Interviewer: The target is carboxyvinyl-carboxyphosphonate phosphorylmutase from Pseudomonadota, possibly just one domain of it: MAPTFPNPMADRLRALIAKNELIKMPCCFDGLSARLIEQAGFDLTFLSGFGASASRLGAPDTGLMSYGEVLDQARNAMQPLNIPMIADGDTGYGNQMNIVRTVAGFAQAGCAAVGFR

The starting minibinder is: SINLDLNLDDDDIDDDDVIKLIKKMFPGAEIKKKEPPKHPNILKSFNIKLGDLEFDFFLFREDGEINILNTFR

In silico complex, binder last:
């Protein structure tokens, strides 16, 4: 029942892909790193699941972050950004992960895409 | 991690295998094959509709690995 959200960052990501050019995508993990990446002139960033876990919990990326924690990190990183950000879909979110819920949450946070390895 | 479970080291990934993966990841999704963008690393492209959510599903190769990118609409 949730409405479709306009996602201008996703439109910008699709435009970058269509250029068929090398795209540099440094990783961020919070609002500060995200702002610095944009200030350095990059057009795209990736929210690192490892970096998010390390910055919030001081722990390796071993599935310790809840869905709520990862979503909050994505929202915070997106706050200063005017470039697209890809969220890391492979970060553990407790014992059971609902991919549909996770993807929808990142869309609502304003992420351009979700990546899975 | 989502393992692709695609037994392919070659350049010929079957659409049906990718569709099976999509159905496993997104049960009940409407799946429509699309022409991939003109990016050398994007192998397959699908449009996915699931409830109110719509996105492109890209299968791409990076550093010898197969990855998935779901770009929202």
């Amino acid at each position: 029942m949730a409405p479709t959200f306009p996602n201008p960052m996703a439109d910008r990501l699709r435009a970058l892909i269509a250029k068929n050019e090398l795209i540099k995508m440094p990783c961020c993990f919070d609002g500060l790193s995200a702002r610095l990446i944009e200030q350095a002139g990059f057009d795209l960033t990736f929210l690192s699941g490892f970096g998010a876990s390390a910055s919030r919990l001081g722990a390796p990326d071993t599935g310790l972050m809840s869905y709520g924690e990862v979503l909050d990190q994505a929202r915070n990183a997106m706050q200063p950004l005017n470039i697209p950000m890809i969220a890391d879909g492979d970060t553990g979110y407790g014992n059971q992960m609902n991919i549909v819920r996770t993807v929808a949450g990142f869309a609502q946070a304003g992420c351009a895409a979700v990546g899975f390895r | 991690s989502i393992n692709l479970d695609l037994n392919l080291d070659d350049d010929d990934i079957d659409d049906d295998d990718v569709i099976k993966l999509i159905k496993k990841m997104f049960p009940g999704a409407e799946i429509k094959k699309k022409e991939p963008p003109k990016h050398p690393n994007i192998l397959k492209s699908f449009n996915i509709k699931l409830g109110d959510l719509e996105f492109d599903f890209f299968l791409f190769r990076e550093d010898g690995e197969i990855n998935i990118l779901n770009t929202f609409r």

Designer: Every structure and outcome here comes from computational prediction, with nothing measured in a lab.

Interviewer: How would a candidate with K38P, N47Y and L50K fare against the starting design?

Designer: Likely better, so it becomes the incumbent, the design to beat. Binder position 50, on strand 2, meets target V100 as either leucine or lysine, plausibly because lysine has a long hydrocarbon stem. Loop position 38 still only grazes target N20, and position 47 on strand 2 makes no lasting contact. Binder L53 gains target V103, but no single mutation can take the credit.

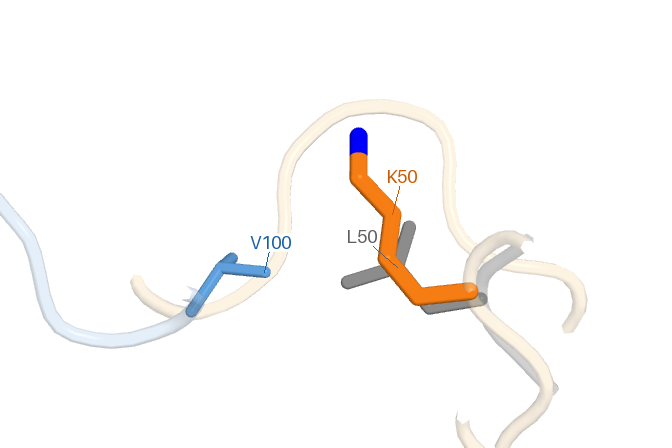
L50K beside target V100, with the old side chain gray, the new one orange and target residues blue. Here and below, any dashes link polar atoms that lie close in one sampled model; the description keeps to bonds found in a majority of the models.

Interviewer: Would N70L help or hurt the interaction?

Designer: It is predicted to help, and it is carried forward. Position 70 lies on binder strand 4 and keeps its backbone hydrogen bond to target V114. Leucine adds side-chain contacts with target V103 and F116, while binder F26 gains target V100. A nonpolar side chain probably suits this greasy patch better than asparagine's amide.

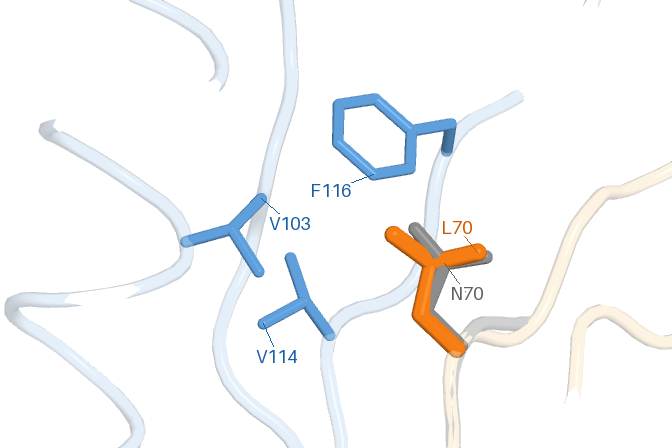
N70L with target V103, V114 and F116.

Interviewer: Would I68F with F72R make a stronger or weaker candidate?

Designer: Weaker, the prediction suggests. Both sit on strand 4. Binder F72 nestles among target V103, F106, A107 and C111 through V114, with backbone hydrogen bonds to R14 and A112. Arginine loses most of that, instead touching target A104 and A107 and bonding through its backbone to N7. Position 68 keeps its hold on target F116. I suspect the charge is unwelcome in the hydrophobic pocket, though the mutations aren't separated.

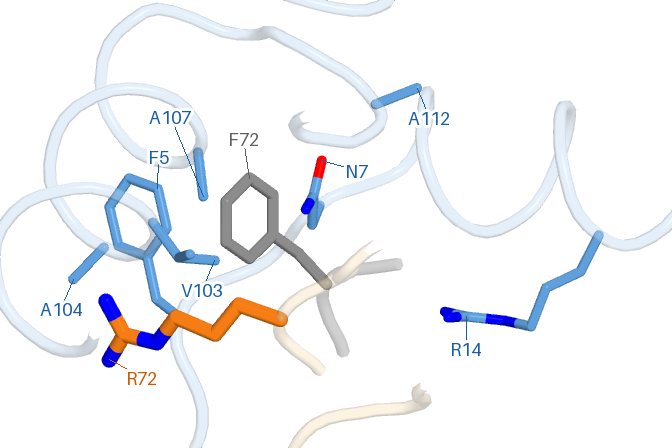
F72R with target F5, N7, R14, V103, A104, A107 and A112.

Interviewer: Is L53W predicted to strengthen or weaken binding?

Designer: To weaken it. On binder strand 3, L53 rests against target A104. Tryptophan also reaches F5, V100 and A107, but binder F26 loses target V103, H39 loses I17, and T71 loses its backbone bond to R14. Despite new contacts elsewhere, the bulky ring may nudge the binder out of its preferred seat.

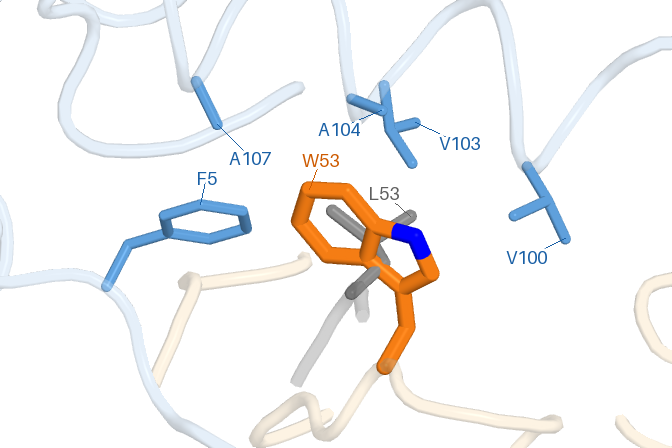
L53W with target F5, V100, V103, A104 and A107.

Interviewer: How would S1N, I42M and I68W fare against the incumbent?

Designer: Likely far worse. Binder position 1 stays clear of the target, loop residue M42 meets target I17 more fully than isoleucine does, and W68 keeps both the backbone bond and the contact with target F116. Elsewhere contacts shift, with binder F26, H39 and K50 losing target V103, I17 and V100, respectively. Tryptophan's bulk could be responsible, but the contacts at the mutated positions don't explain such a drop.

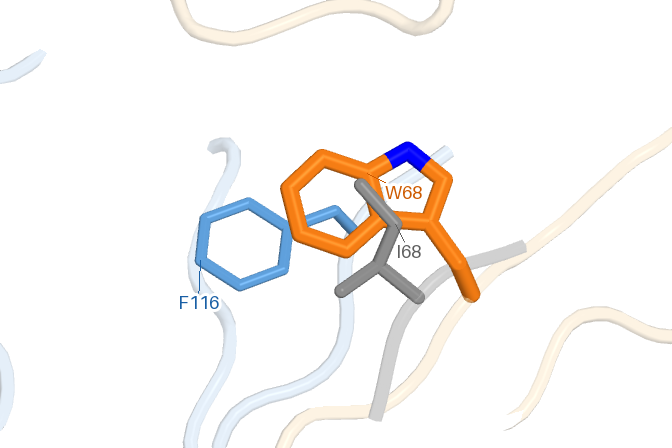
I68W beside target F116.

Interviewer: Would P38I with L53I help or hurt?

Designer: Hurt, according to the prediction. Binder position 38 still just brushes target N20, position 53 still meets target A104, and binder E65 even gains a salt bridge to target R117. The contacts don't account for the loss. Either proline's rigidity or leucine's shape might matter.

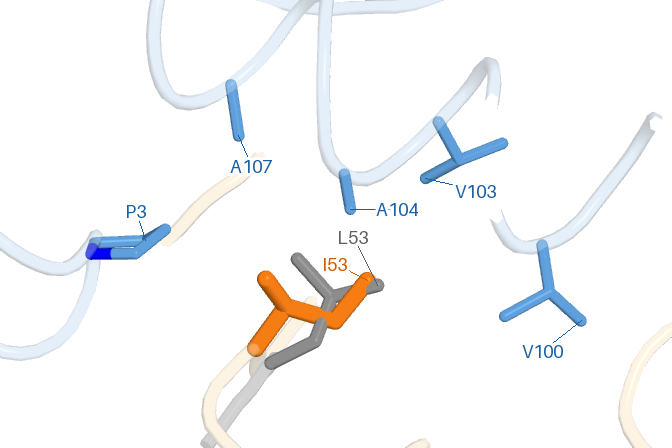
L53I with target P3, V100, V103, A104 and A107.

Interviewer: Would I2V, P40W and F72L give a stronger or weaker candidate?

Designer: Weaker, as modelled. In the binder's loops, position 2 loses its faint touch on target R117, while W40 reaches target I17 and I23 where proline only skims N20. L72 meets target F5, A104 and A107, giving up most of phenylalanine's pocket and both backbone bonds. Binder T71 also loses its bond to target R14. That suggests hydrophobicity alone is insufficient at 72, though the other mutations may contribute.

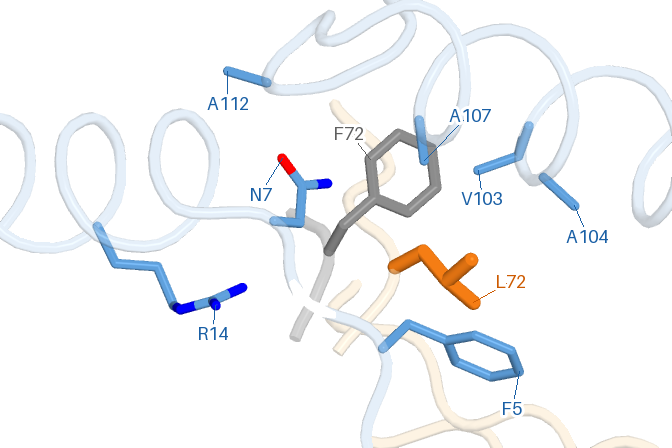
F72L with target F5, N7, R14, V103, A104, A107 and A112.

Interviewer: Are K50M, L53E and R73K predicted to strengthen or weaken binding?

Designer: To weaken it greatly. Binder M50 keeps target V100, but E53 hardly reaches V100 or A104, and binder F26 and L70 both lose target V103. At the binder's tail, R73 sits near the like-charged target R14; lysine stays positive and only skims T4, F5 and R14. My main suspect is glutamate, a charge facing a nonpolar helix surface, but it isn't tested alone.

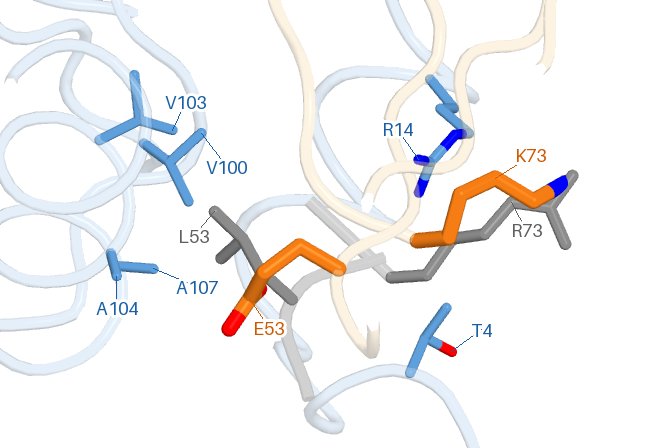
L53E and R73K with target T4, R14, V100, V103, A104 and A107.

Interviewer: How would F72Y fare against the incumbent?

Designer: Likely worse. Tyrosine keeps phenylalanine's contacts and adds hydrogen bonds to the backbone of target V103 and A107, yet binder L70 loses V103. Burying a hydroxyl costs it its bonds to water, and the extra atom may crowd the pocket. Additional hydrogen bonds need not improve a design.

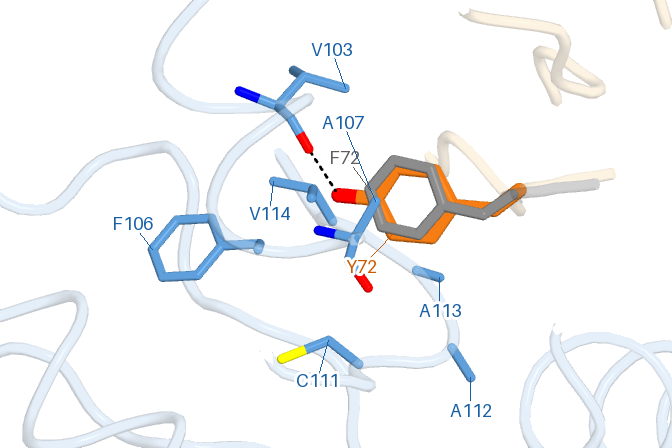
F72Y with target V103, F106, A107, C111, A112, A113 and V114.

Interviewer: Would L70I help or hurt?

Designer: It is expected to hurt. Isoleucine touches the same target V103 and F116 and keeps the backbone bond to V114, so the contacts offer no explanation. It branches closer to the backbone than leucine and may fill the space less comfortably.

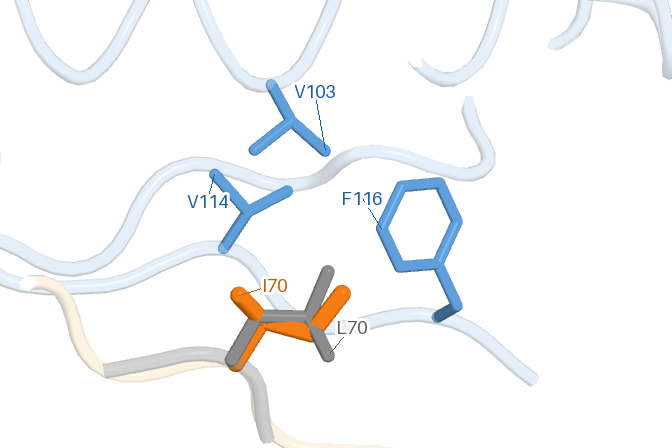
L70I with target V103, V114 and F116.

Interviewer: Would H39N with T71V make a stronger or weaker candidate?

Designer: Stronger in the prediction, and it becomes the incumbent. In the binder loop, H39 leans on target I17; asparagine keeps that contact, bonds to I17's backbone and reaches N20. On strand 4, valine replaces threonine's hydroxyl with a methyl, retaining the contact and backbone bond with target R14 while adding A10 and L13. Binder I42 also settles against target I17. Both mutations look suited to this helix, one to its backbone and one to its nonpolar side chains, but their shares are unknown.

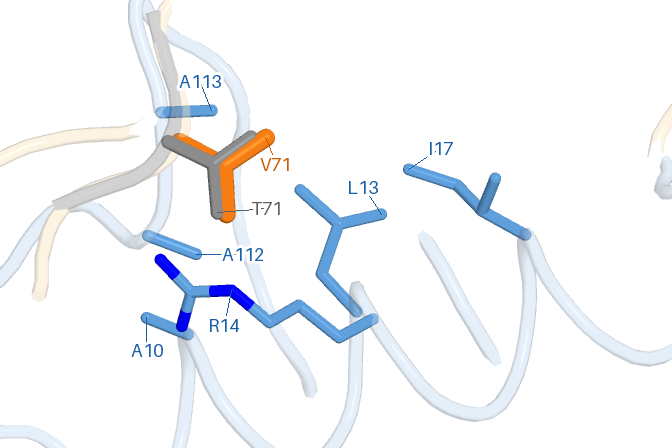
T71V with target A10, L13, R14, I17, A112 and A113.

Interviewer: Are N39I and I68D predicted to strengthen or weaken binding?

Designer: To weaken it. Binder I39 still touches target I17 and N20, but its side chain cannot hydrogen-bond, and neighboring P40 and I42 lose their contacts. Binder D68 keeps its backbone bond and contact with target F116, though it puts a charge beside that ring. Binder M25 also loses target I99. Either mutation could be costly.

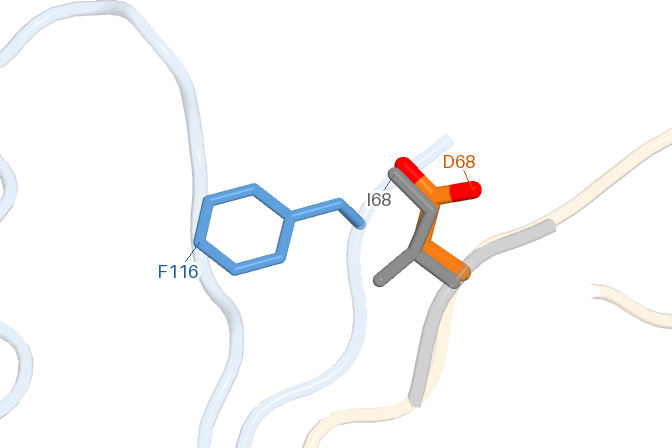
I68D beside target F116.

Interviewer: How would I2V, E62D and R73L fare against the incumbent?

Designer: Likely on par, so the incumbent stays. Binder V2 keeps target F116 and adds a backbone bond to D90. Position 62 on strand 3 has no consistent contact either way. L73 lies against target R14, which arginine now only grazes, and removes a like charge. These positions seem tolerant, unless the effects cancel.

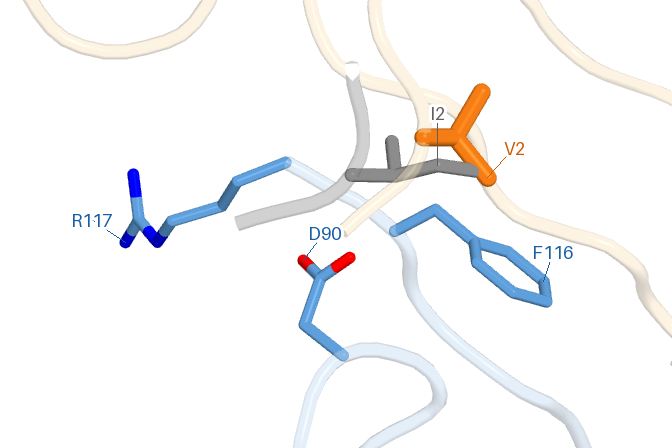
I2V with target D90, F116 and R117.

Interviewer: Would L53F help or hurt?

Designer: The prediction is that it hurts. In this incumbent, binder L53 touches target V103 and A104. Phenylalanine keeps A104 but trades V103 for P3. Binder F26 and L70 lose target V103 too, although binder F55 gains it. As with tryptophan, a ring here seems to disturb the surrounding fit.

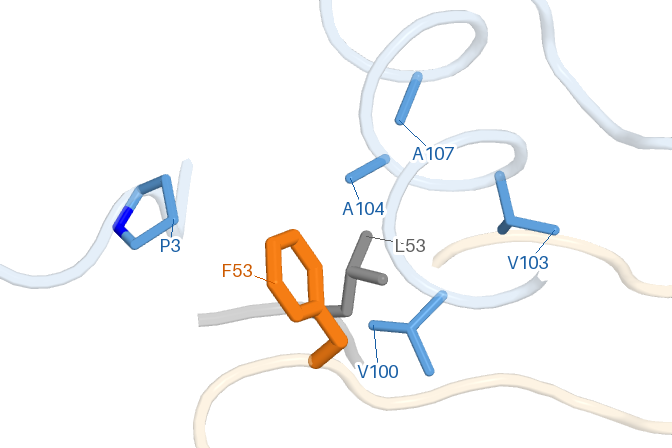
L53F with target P3, V100, V103, A104 and A107.

Interviewer: Would K50Y make a stronger or weaker candidate?

Designer: Neither; it is predicted to be equivalent, and lysine stays. Tyrosine still meets target V100, though binder F26 loses target I99 and V103. Leucine, lysine, methionine and tyrosine can all reach V100, so this contact seems undemanding. F26 also loses V103 in several weaker candidates, but that loss evidently need not bring a penalty.

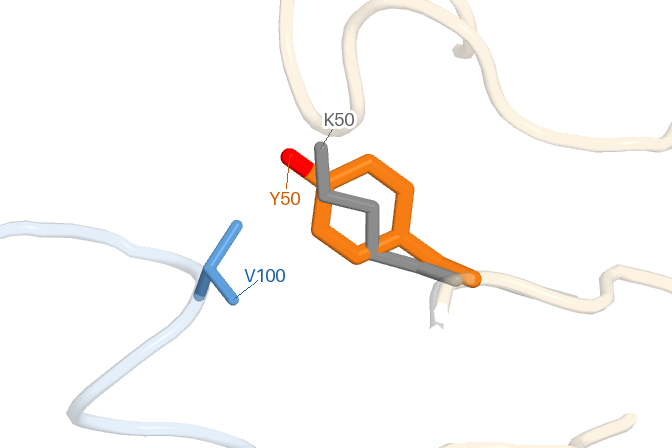
K50Y beside target V100.

Interviewer: Is F58Y predicted to strengthen or weaken binding?

Designer: Neither; predicted binding stays about the same, and the mutation isn't kept. On binder strand 3, either ring lies against target I17. The hydroxyl is tolerated here, unlike at 72, perhaps because it can remain in water.

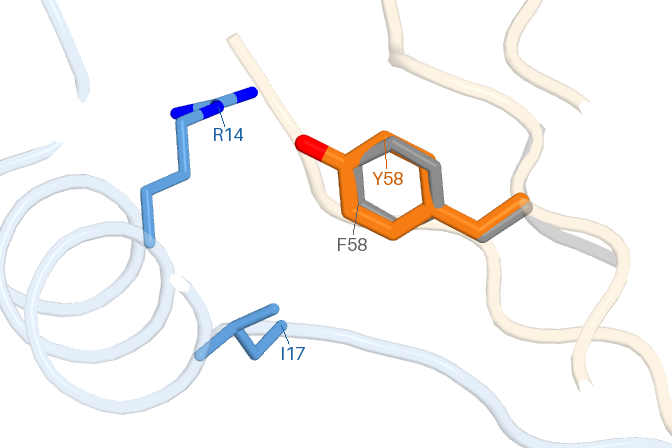
F58Y with target R14 and I17.

Interviewer: How would N39R, D56L and L69A fare against the incumbent?

Designer: Likely far worse, and the binder cannot be placed reliably enough to describe new contacts. In the incumbent, N39 bonds to target I17's backbone, D56 on strand 3 forms a salt bridge with target R14, and L69 on strand 4 meets target I86 and A113. The mutations put a long cation at the first site, remove the charge at the second and shorten the third. Any or all could matter.

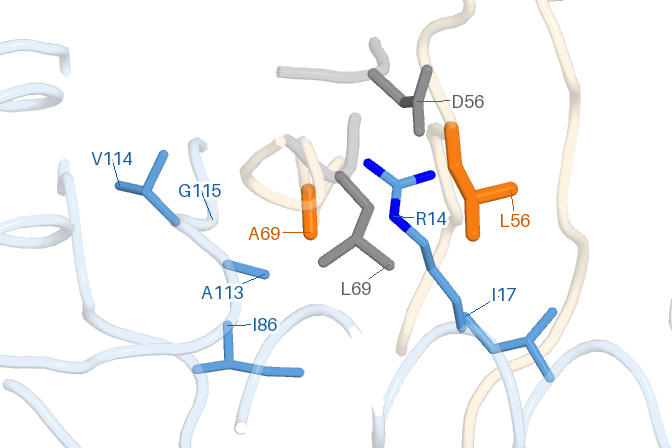
L69A and D56L with target R14, I17, I86, A113, V114 and G115.

Interviewer: Would N67S help or hurt?

Designer: Neither, really, in the prediction, so the incumbent stands. On strand 4, both small polar side chains touch target R117. Binder I42 loses target I17 with no evident cost.

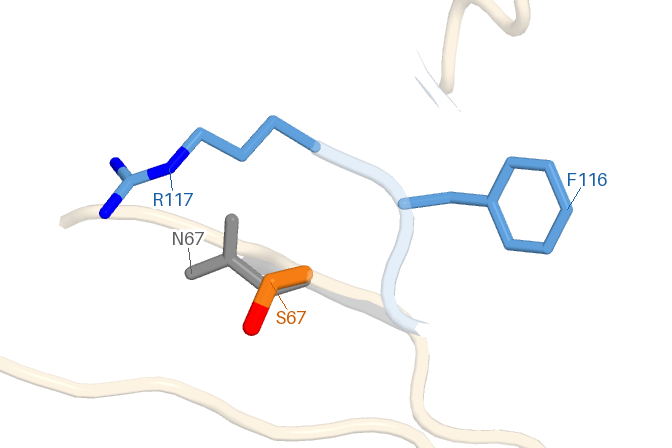
N67S with target F116 and R117.

Interviewer: Which design comes out best overall?

Designer: The one carrying K38P, H39N, N47Y, L50K, N70L and T71V. It is predicted to bind far better than the start, with a confidently modelled interface.

Its sequence is: SINLDLNLDDDDIDDDDVIKLIKKMFPGAEIKKKEPPPNPNILKSFYIKKGDLEFDFFLFREDGEINILLVFR

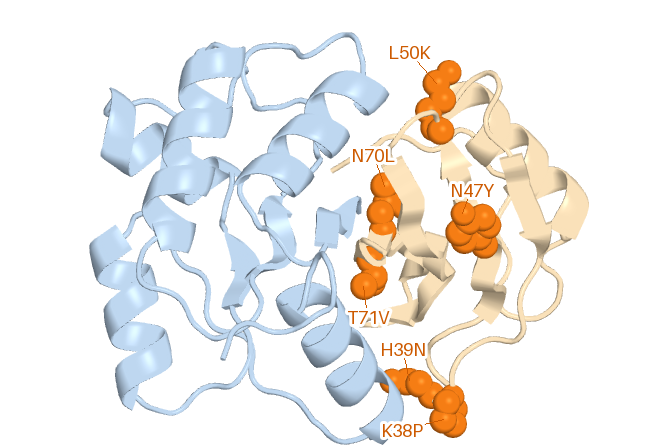
The final complex, with the target pale blue, the binder pale orange and side chains that differ from the start as orange spheres.

Interviewer: What does this target want from a binder?

Designer: The predictions favor a strand that pairs with the target's backbone, through binder positions 68, 70 and 72 bonding to target F116, V114 and A112, and that presents well-fitted nonpolar side chains. The clearest preferences are phenylalanine at 72, in the pocket lined by target V103, F106 and A107, and leucine at 70, against V103 and F116. Leucine is also favored at binder 53, beside target V103 and A104.

On the target's other helix, they favor binder V71 against A10, L13 and R14, together with N39 bonding to I17's backbone. Binder I68, L69 and the salt-bridging D56 look worth keeping, though they change only alongside other mutations. Binder M25 and F26 cover the nonpolar patch around target I99 but are never varied. Positions 50, 58 and 67 accept the single substitutions tried.

The predictions argue against large rings at 53, isoleucine at 70 and tyrosine at 72, and less certainly against leucine at 72, rings at 68, or charges at 53, 68 and 72. Throughout, they favor a close fit over extra bulk or extra contacts.